# Fitting a minibinder to a Mesorhizobium oxidoreductase

The target is an SDR family NAD(P)-dependent oxidoreductase from Mesorhizobium, possibly just one domain of it. All structures and binding outcomes here are computed predictions, not measurements.

Target sequence: MPYRDGTSSLSKFDLTGKTALVTGGARGIGLQIALTLQEAGAEIILTDADGVGLADVADRFPVKPQVYQLDVTASQSIRDLAGKIGSCPDILVNNAGVSRA

Starting design: PPRLRMTVYDVDGREVEAELDDGRVTVPDDYEAGPIPFTDEDGDESVLVLIRRKDAPNPRWQVNYVPLRRR

Structure prediction before any mutation:
Amino acid sequence: MPYRDGTSSLSKFDLTGKTALVTGGARGIGLQIALTLQEAGAEIILTDADGVGLADVADRFPVKPQVYQLDVTASQSIRDLAGKIGSCPDILVNNAGVSRA
Amino acid sequence: PPRLRMTVYDVDGREVEAELDDGRVTVPDDYEAGPIPFTDEDGDESVLVLIRRKDAPNPRWQVNYVPLRRR
Repeated sequence: MPYRDGTSSLSKFDLTGKTALVTGGARGIGLQIALTLQEAGAEIILTDADGVGLADVADRFPVKPQVYQLDVTASQSIRDLAGKIGSCPDILVNNAGVSRA
Repeated sequence: PPRLRMTVYDVDGREVEAELDDGRVTVPDDYEAGPIPFTDEDGDESVLVLIRRKDAPNPRWQVNYVPLRRR
């Protein structure tokens, strides 16, 4: 059910047909967010700098997510991911934000 | 549940003032938003606030994690 402006909410939490890109998704809050978004119907693209950790947690999802290793602090890693996913995610979770000076 | 005023962020990093009240999220009129409540690992209630600009050329939902504290 769609929601309306100003006071609108996703009251039924129906993200069916939406794709969510989660950074920092191999553990902690990022993983919990990804699981919650899938519960609401989203297709999950799970990313983390820790590729082994991603593989370990992928089986915890009721529907296996797409997984990609991503280092958000490396421009080449970000560009490589953009080339691989082929579609524009509808939902972004910037959980892995790390500033590099 | 108490009213919670917060600063959340859109996908471009712009600060957006939001209010969560009784499961409803209120944002400025040029944004749309929706909550997804969940309980974190510590058993504390939290909410994900999904927000995007209505008129952005490539609109995407930015997820903001907002812990809800009893105190």

The 71-residue binder lays its sixth strand alongside a target strand. Binder W61 hydrogen-bonds backbone to backbone with target D90 and L92, and binder V63 does so with L92. Binder F38, E41, L48 and Y65 meet the target helix bearing I29, Q32, I33 and T36, while binder P35 and I36 rest on target S9 and F13, respectively.

Each trial swaps binder residues in the baseline, the best design so far.

## Trial 1: P35L + K54R + W61I + V63L

With these swaps present, predicted binding is diminished. The backbone bonds survive, and binder L63 reaches target I33 and L37. However, the pose shifts, binder L48 leaves target T36, and position 35 loses target S9. New hydrophobic contacts need not mean a better overall fit.

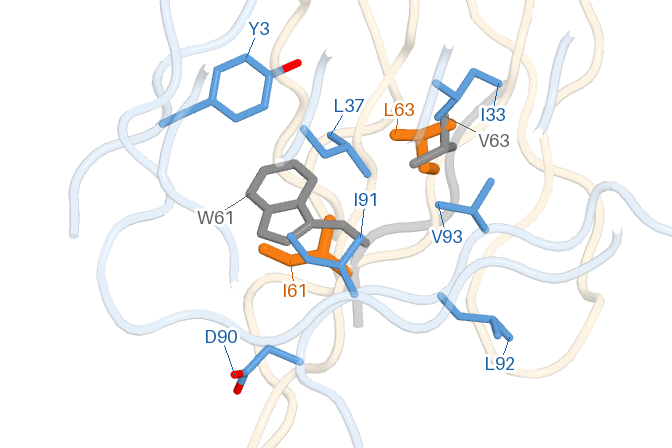
V63L and W61I near target I33, L37 and D90 to V93, with old side chains gray, new ones orange and target residues blue. Here and below, any dashes link polar atoms that lie close in one sampled model; some don't hold up in repeat predictions, and the text doesn't count them.

## Trial 2: P35L + V63W

This change is predicted to hurt binding badly, and the binder has no reliable placement. Valine 63 lay against target L92 and V93, where a bulky tryptophan may crowd the paired strands, though P35L could contribute.

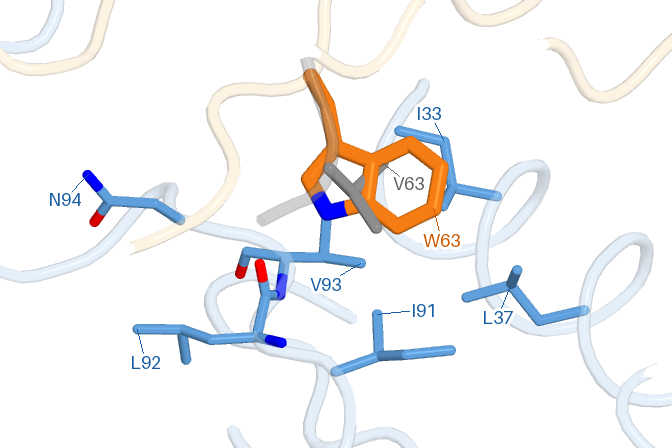
V63W beside target I33, L37, L92 and V93.

## Trial 3: F38L + E41A + N58M + V63T

Of the baseline and this variant, the better predicted binder is the baseline. The variant's pose is uncertain. F38L shrinks a side chain that covered target Q32 and T36, and V63T puts a hydroxyl beside hydrophobic target L92 and V93. Either could be costly.

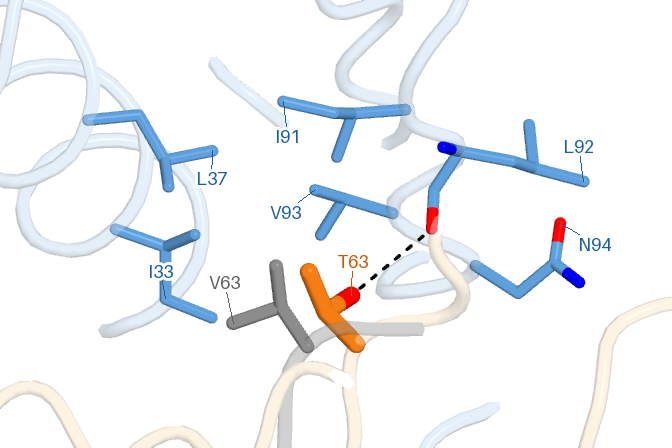
V63T beside target I33, L37, L92 and V93.

## Trial 4: R24W + L48H

Bearing these swaps, the binder is expected to bind far less strongly, and its position is unresolved. Binder R24 had no stable contact, whereas L48 lay on target I33 and T36. A more polar histidine on that helix face is the likelier problem.

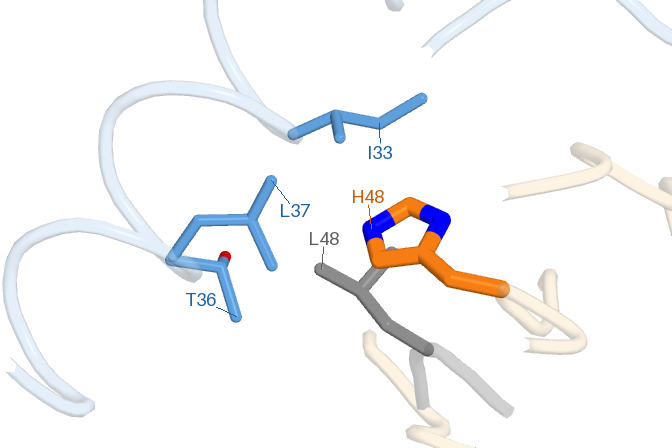
L48H near target I33, T36 and L37.

## Trial 5: A33Q + I36M + P37F + E41Q

Predicted affinity is severely compromised, with no trustworthy pose. Binder I36 had contacted target F13, and binder E41 target Q32. Binder A33 and P37 had no regular partner, although replacing a proline can alter the binder's own shape. The cause remains open.

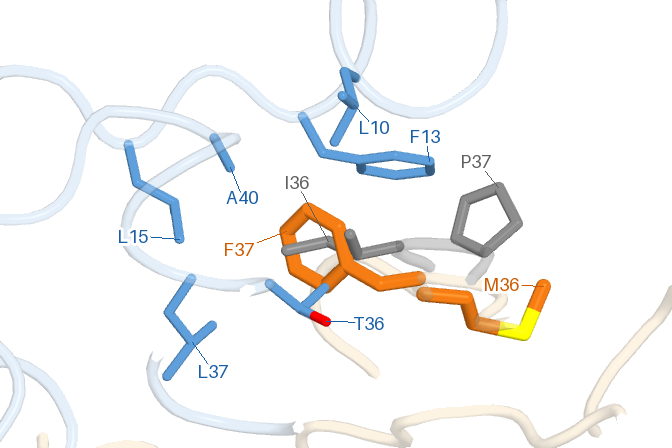
P37F and I36M near target L10, F13, L15 and L37.

## Trial 6: P37I + E41K + L50P + R60K

In the presence of these swaps, modelled binding is greatly diminished and no clear pose emerges. Binder L50 only grazed target L15, but proline lacks a backbone NH and may disrupt the binder's fifth strand. E41K also reverses a charge near target Q32, while R60K keeps one beside target C88 and L92.

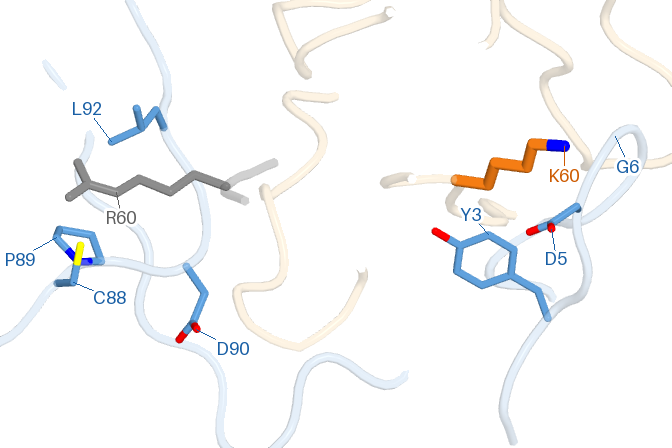
R60K, laid onto the earlier design's pose, near target C88, D90 and L92.

## Trial 7: A33E + E41R + V63Y + Y65T

The change does heavy damage to predicted binding, leaving the placement in doubt. As in trial 2, a large aromatic replaces binder V63 and may overfill its space. Y65T also removes the ring that lay on target I29.

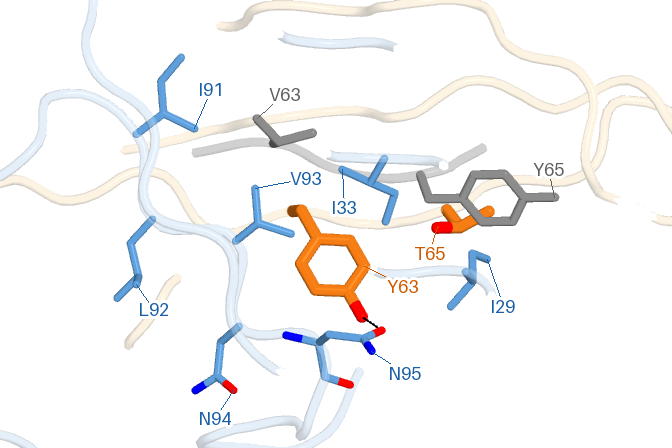
V63Y and Y65T near target I29, I33, L92 and V93.

## Trial 8: R24N + E41Q + L48F + K54L

Between baseline and variant, the prediction favors the baseline by far, and the variant has no dependable pose. Binder positions 24 and 54 had no lasting contacts. Suspicion falls on the extra bulk of L48F against target I33 and T36, or on E41Q beside target Q32.

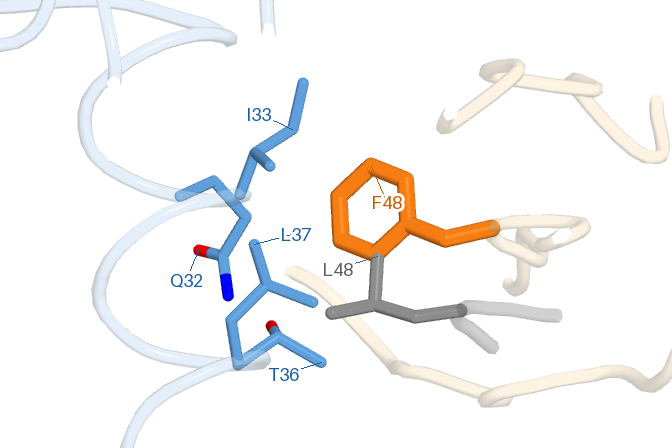
L48F near target Q32, I33, T36 and L37.

## Trial 9: R60I + Q62A

Carrying this pair, the binder is predicted to bind more strongly, and it becomes the baseline. Binder I60 keeps target C88 and trades L92 for I91, plausibly suiting these nonpolar neighbors better than arginine did. Binder A62 only brushes target L92. The pose shifts and binder I36 gains target L15, but the two swaps cannot be credited separately.

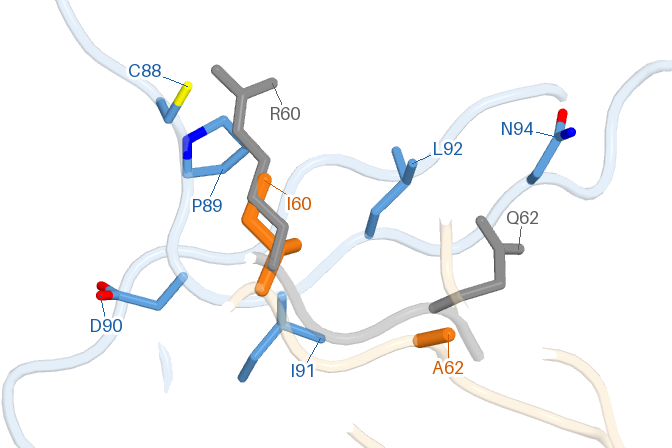
R60I and Q62A beside target C88 to L92 and N94.

## Trial 10: V11W + F38N + L48V + W61I

Expected affinity drops sharply, and the pose cannot be trusted. Binder F38 and L48 together covered the target helix from I29 to L37, and binder W61 touched target F13 and I91. Shrinking all three probably strips away hydrophobic cover, while V11W adds bulk by target L92.

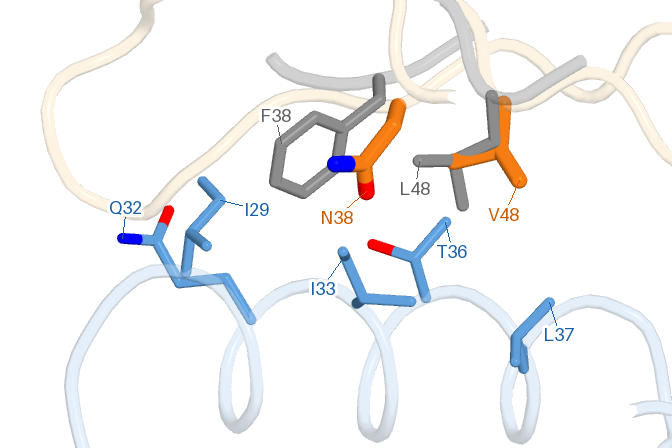
F38N and L48V, laid onto the earlier design's pose, near target I29, Q32, I33, T36 and L37.

## Trial 11: G34R + S46W

With this pair present, predicted binding is essentially unaffected, so the baseline stays. Binder W46 reaches target I29, and binder Y65 gains target I33 and a hydrogen bond to N95. R34 finds no stable partner. As the pose shifts, binder I36 and L50 lose target L15 and binder W61 loses target F13, perhaps cancelling the gains.

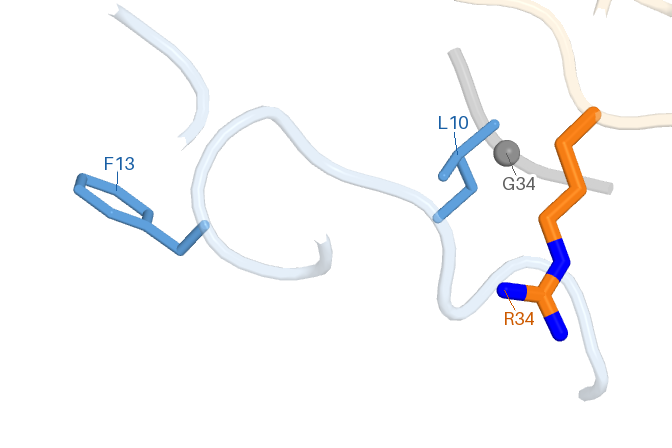
G34R near target L10 and F13.

## Trial 12: R24E + G34R + P35L + L50F

The change helps predicted binding, and all four swaps carry forward. Binder L50 touched target F13 and L15, and the larger F50 adds L37 and I91, apparently filling a hydrophobic hollow between loop, helix and strand. Binder R34 now rests on target F13, while L35 makes only light contact and E24 none that lasts. The pose shifts, and binder L48 loses target T36. F50 is an attractive explanation, but is not tested alone.

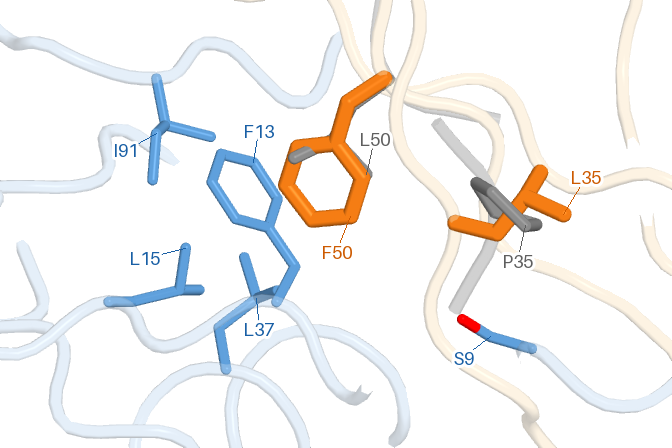
L50F and P35L near target F13, L15, L37 and I91, with the old binder laid onto the new pose.

## Trial 13: F38Y + V47F + L68E + R70H

Of the two designs, the baseline is much the better predicted binder. Binder F38 covered target Q32, I33 and T36, but Y38 keeps only T36, perhaps because its hydroxyl fits poorly. The other swapped residues make no sustained contact. In the shifted pose, binder I36 and F50 lose target L15, and binder W61 loses target F13.

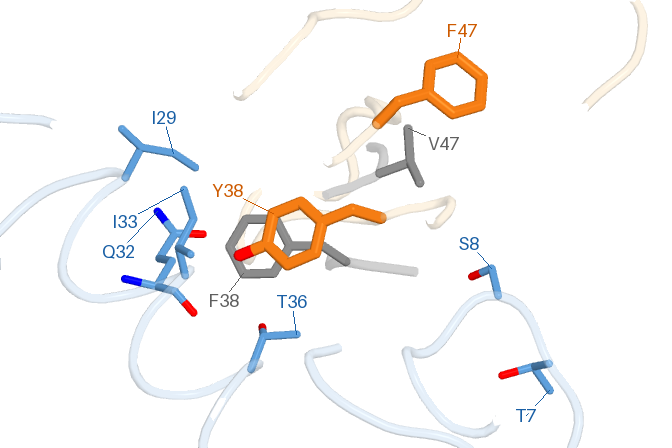
F38Y and V47F, with target I29, Q32, I33 and T36.

## Trial 14: E17P + S46W

Bearing these swaps, the binder has about the same predicted strength, and neither is kept. Binder W46 again meets target I29, and Y65 again gains target I33 and N95. Binder F38 loses target Q32, and P17 has no regular partner. The added contacts bring no clear benefit.

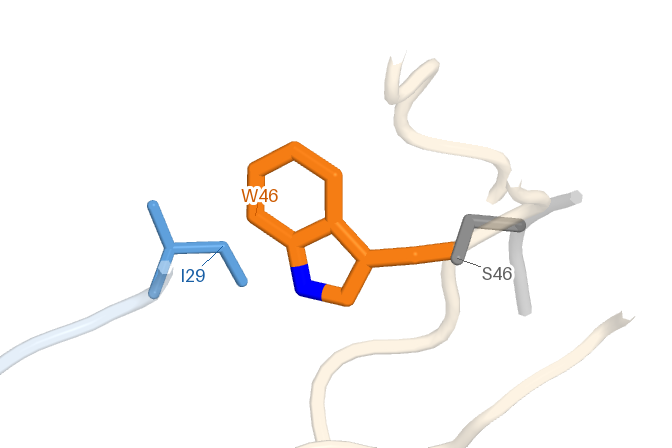
S46W beside target I29.

## Trial 15: L35V + T39V + F50L + W61L

Modelled affinity is badly compromised, with no convincing pose. Binder F50 and W61 both lay against target F13 and I91. Replacing both rings with leucine probably leaves that shared patch underfilled.

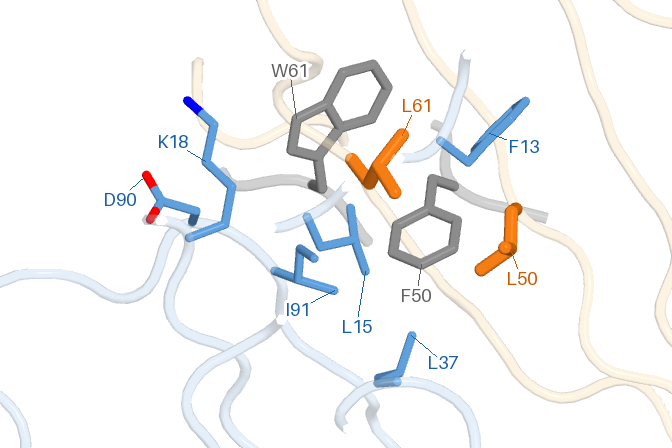
W61L and F50L near target F13, L15, L37 and I91.

## Trial 16: V47Q + L48F + N58M + Y65F

In the presence of these swaps, predicted binding is much diminished. Binder F48 keeps target I33, F65 keeps target I29, and M58 settles on target C88. Yet the pose shifts: binder F38 loses target I33, I36 trades target L15 for L10, and E41 loses its hydrogen bond to target Q32. L48F also featured in trial 8, hinting that its ring crowds the helix.

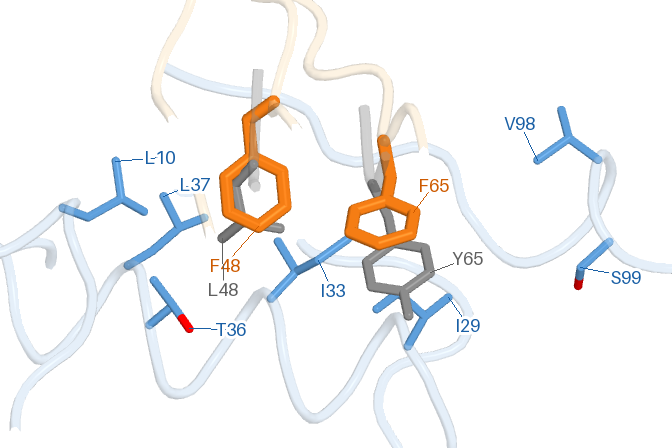
L48F and Y65F near target I29, I33, T36 and L37.

## Trial 17: D22S + G23A + R34L + L35P

This change hurts predicted binding. Binder L34 lacks the contact arginine made with target F13, and P35 has no stable partner. The pose shifts, pulling binder I36 off target L15 and binder F50 off target L15 and L37. These positions may help seat their hydrophobic neighbors.

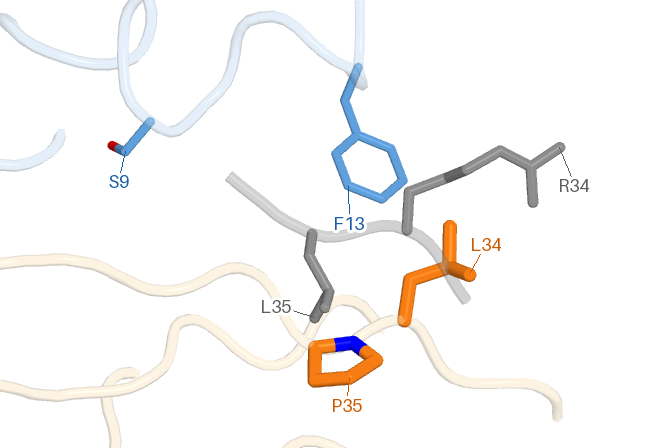
R34L and L35P near target S9 and F13.

## Trial 18: S46W + V47A + V63A + P67R

Between baseline and variant, the better predicted binder is the variant, which becomes the baseline. Binder A63 gives up packing on target L92 but keeps the backbone bond and touches target V93. Binder L48 gains target L37, although the contacts with target L15 and binder E41's bond to target Q32 disappear.

Binder W46 meets target I29 and binder Y65 gains target I33 and N95, but the same gains left trials 11 and 14 level. Since binder A47 and R67 make no lasting contact, the smaller A63 may be what helps, perhaps by letting the surfaces settle together. No variant isolates it.

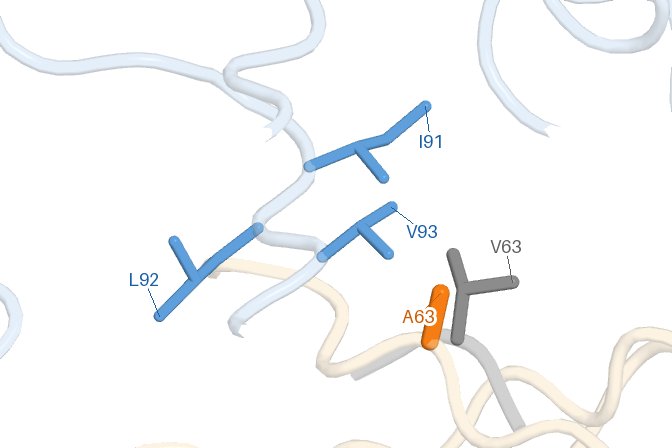
V63A beside target I91, L92 and V93.

## Trial 19: E24Q + F38T + A62R + L68I

Carrying these swaps, the binder is expected to bind far less strongly. Binder F38 spanned target I29, I33 and T36, whereas T38 merely grazes T36. Binder R62 reaches target N94, but the pose shifts and binder Y65 loses its bond to target N95. Removing the ring at 38 seems the likeliest cause.

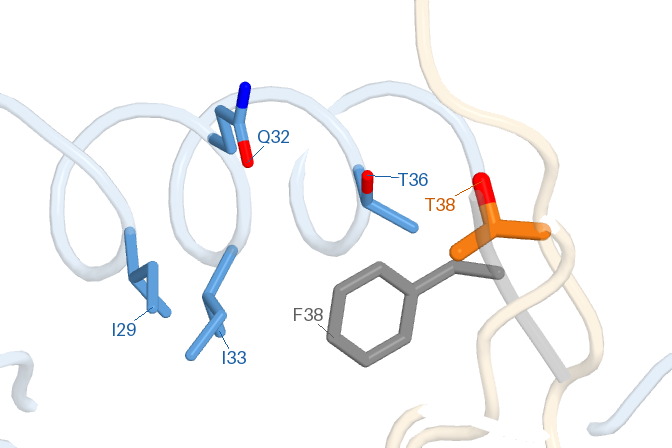
F38T near target I29, Q32, I33 and T36.

## The final design

The best design comes from trial 18 and combines the swaps of trials 9, 12 and 18. It is predicted to bind far better than the start, with a confidently modelled interface.

Final sequence: PPRLRMTVYDVDGREVEAELDDGEVTVPDDYEARLIPFTDEDGDEWALVFIRRKDAPNPIWAANYVRLRRR

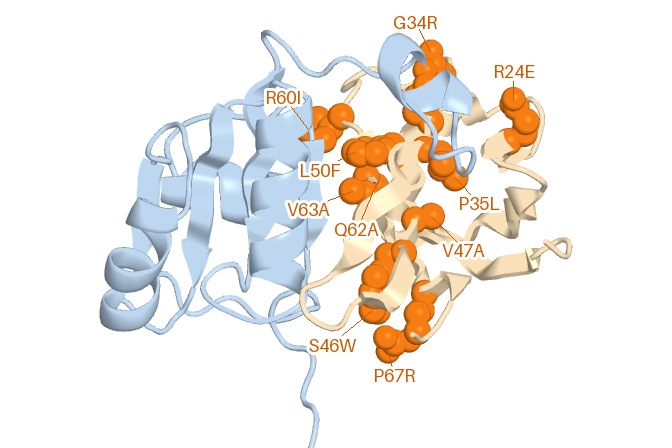
The final complex, with the target pale blue, the binder pale orange and side chains that differ from the start as orange spheres.

## What this target wants

The predictions favor a paired strand flanked by well-fitted hydrophobic side chains, though grouped swaps make each preference an inference. Binder W61 and A63 supply the backbone bonds to target D90 and L92. Position 63 does best small and nonpolar, and binder I60 offers an aliphatic side chain to target I78, C88 and I91.

The target helix from I29 to L37 suits phenylalanine at binder position 38, leucine at 48 and tyrosine at 65, which also hydrogen-bonds to target N95. Binder W46 covers target I29 without a clear benefit of its own. The patch around target F13 and I91 favors aromatic rings at binder 50 and 61, with binder R34 and I36 also resting on F13.

The predictions discourage larger or polar residues at 63, replacing F38 or L48, shrinking the rings at 50 and 61, and proline at 50.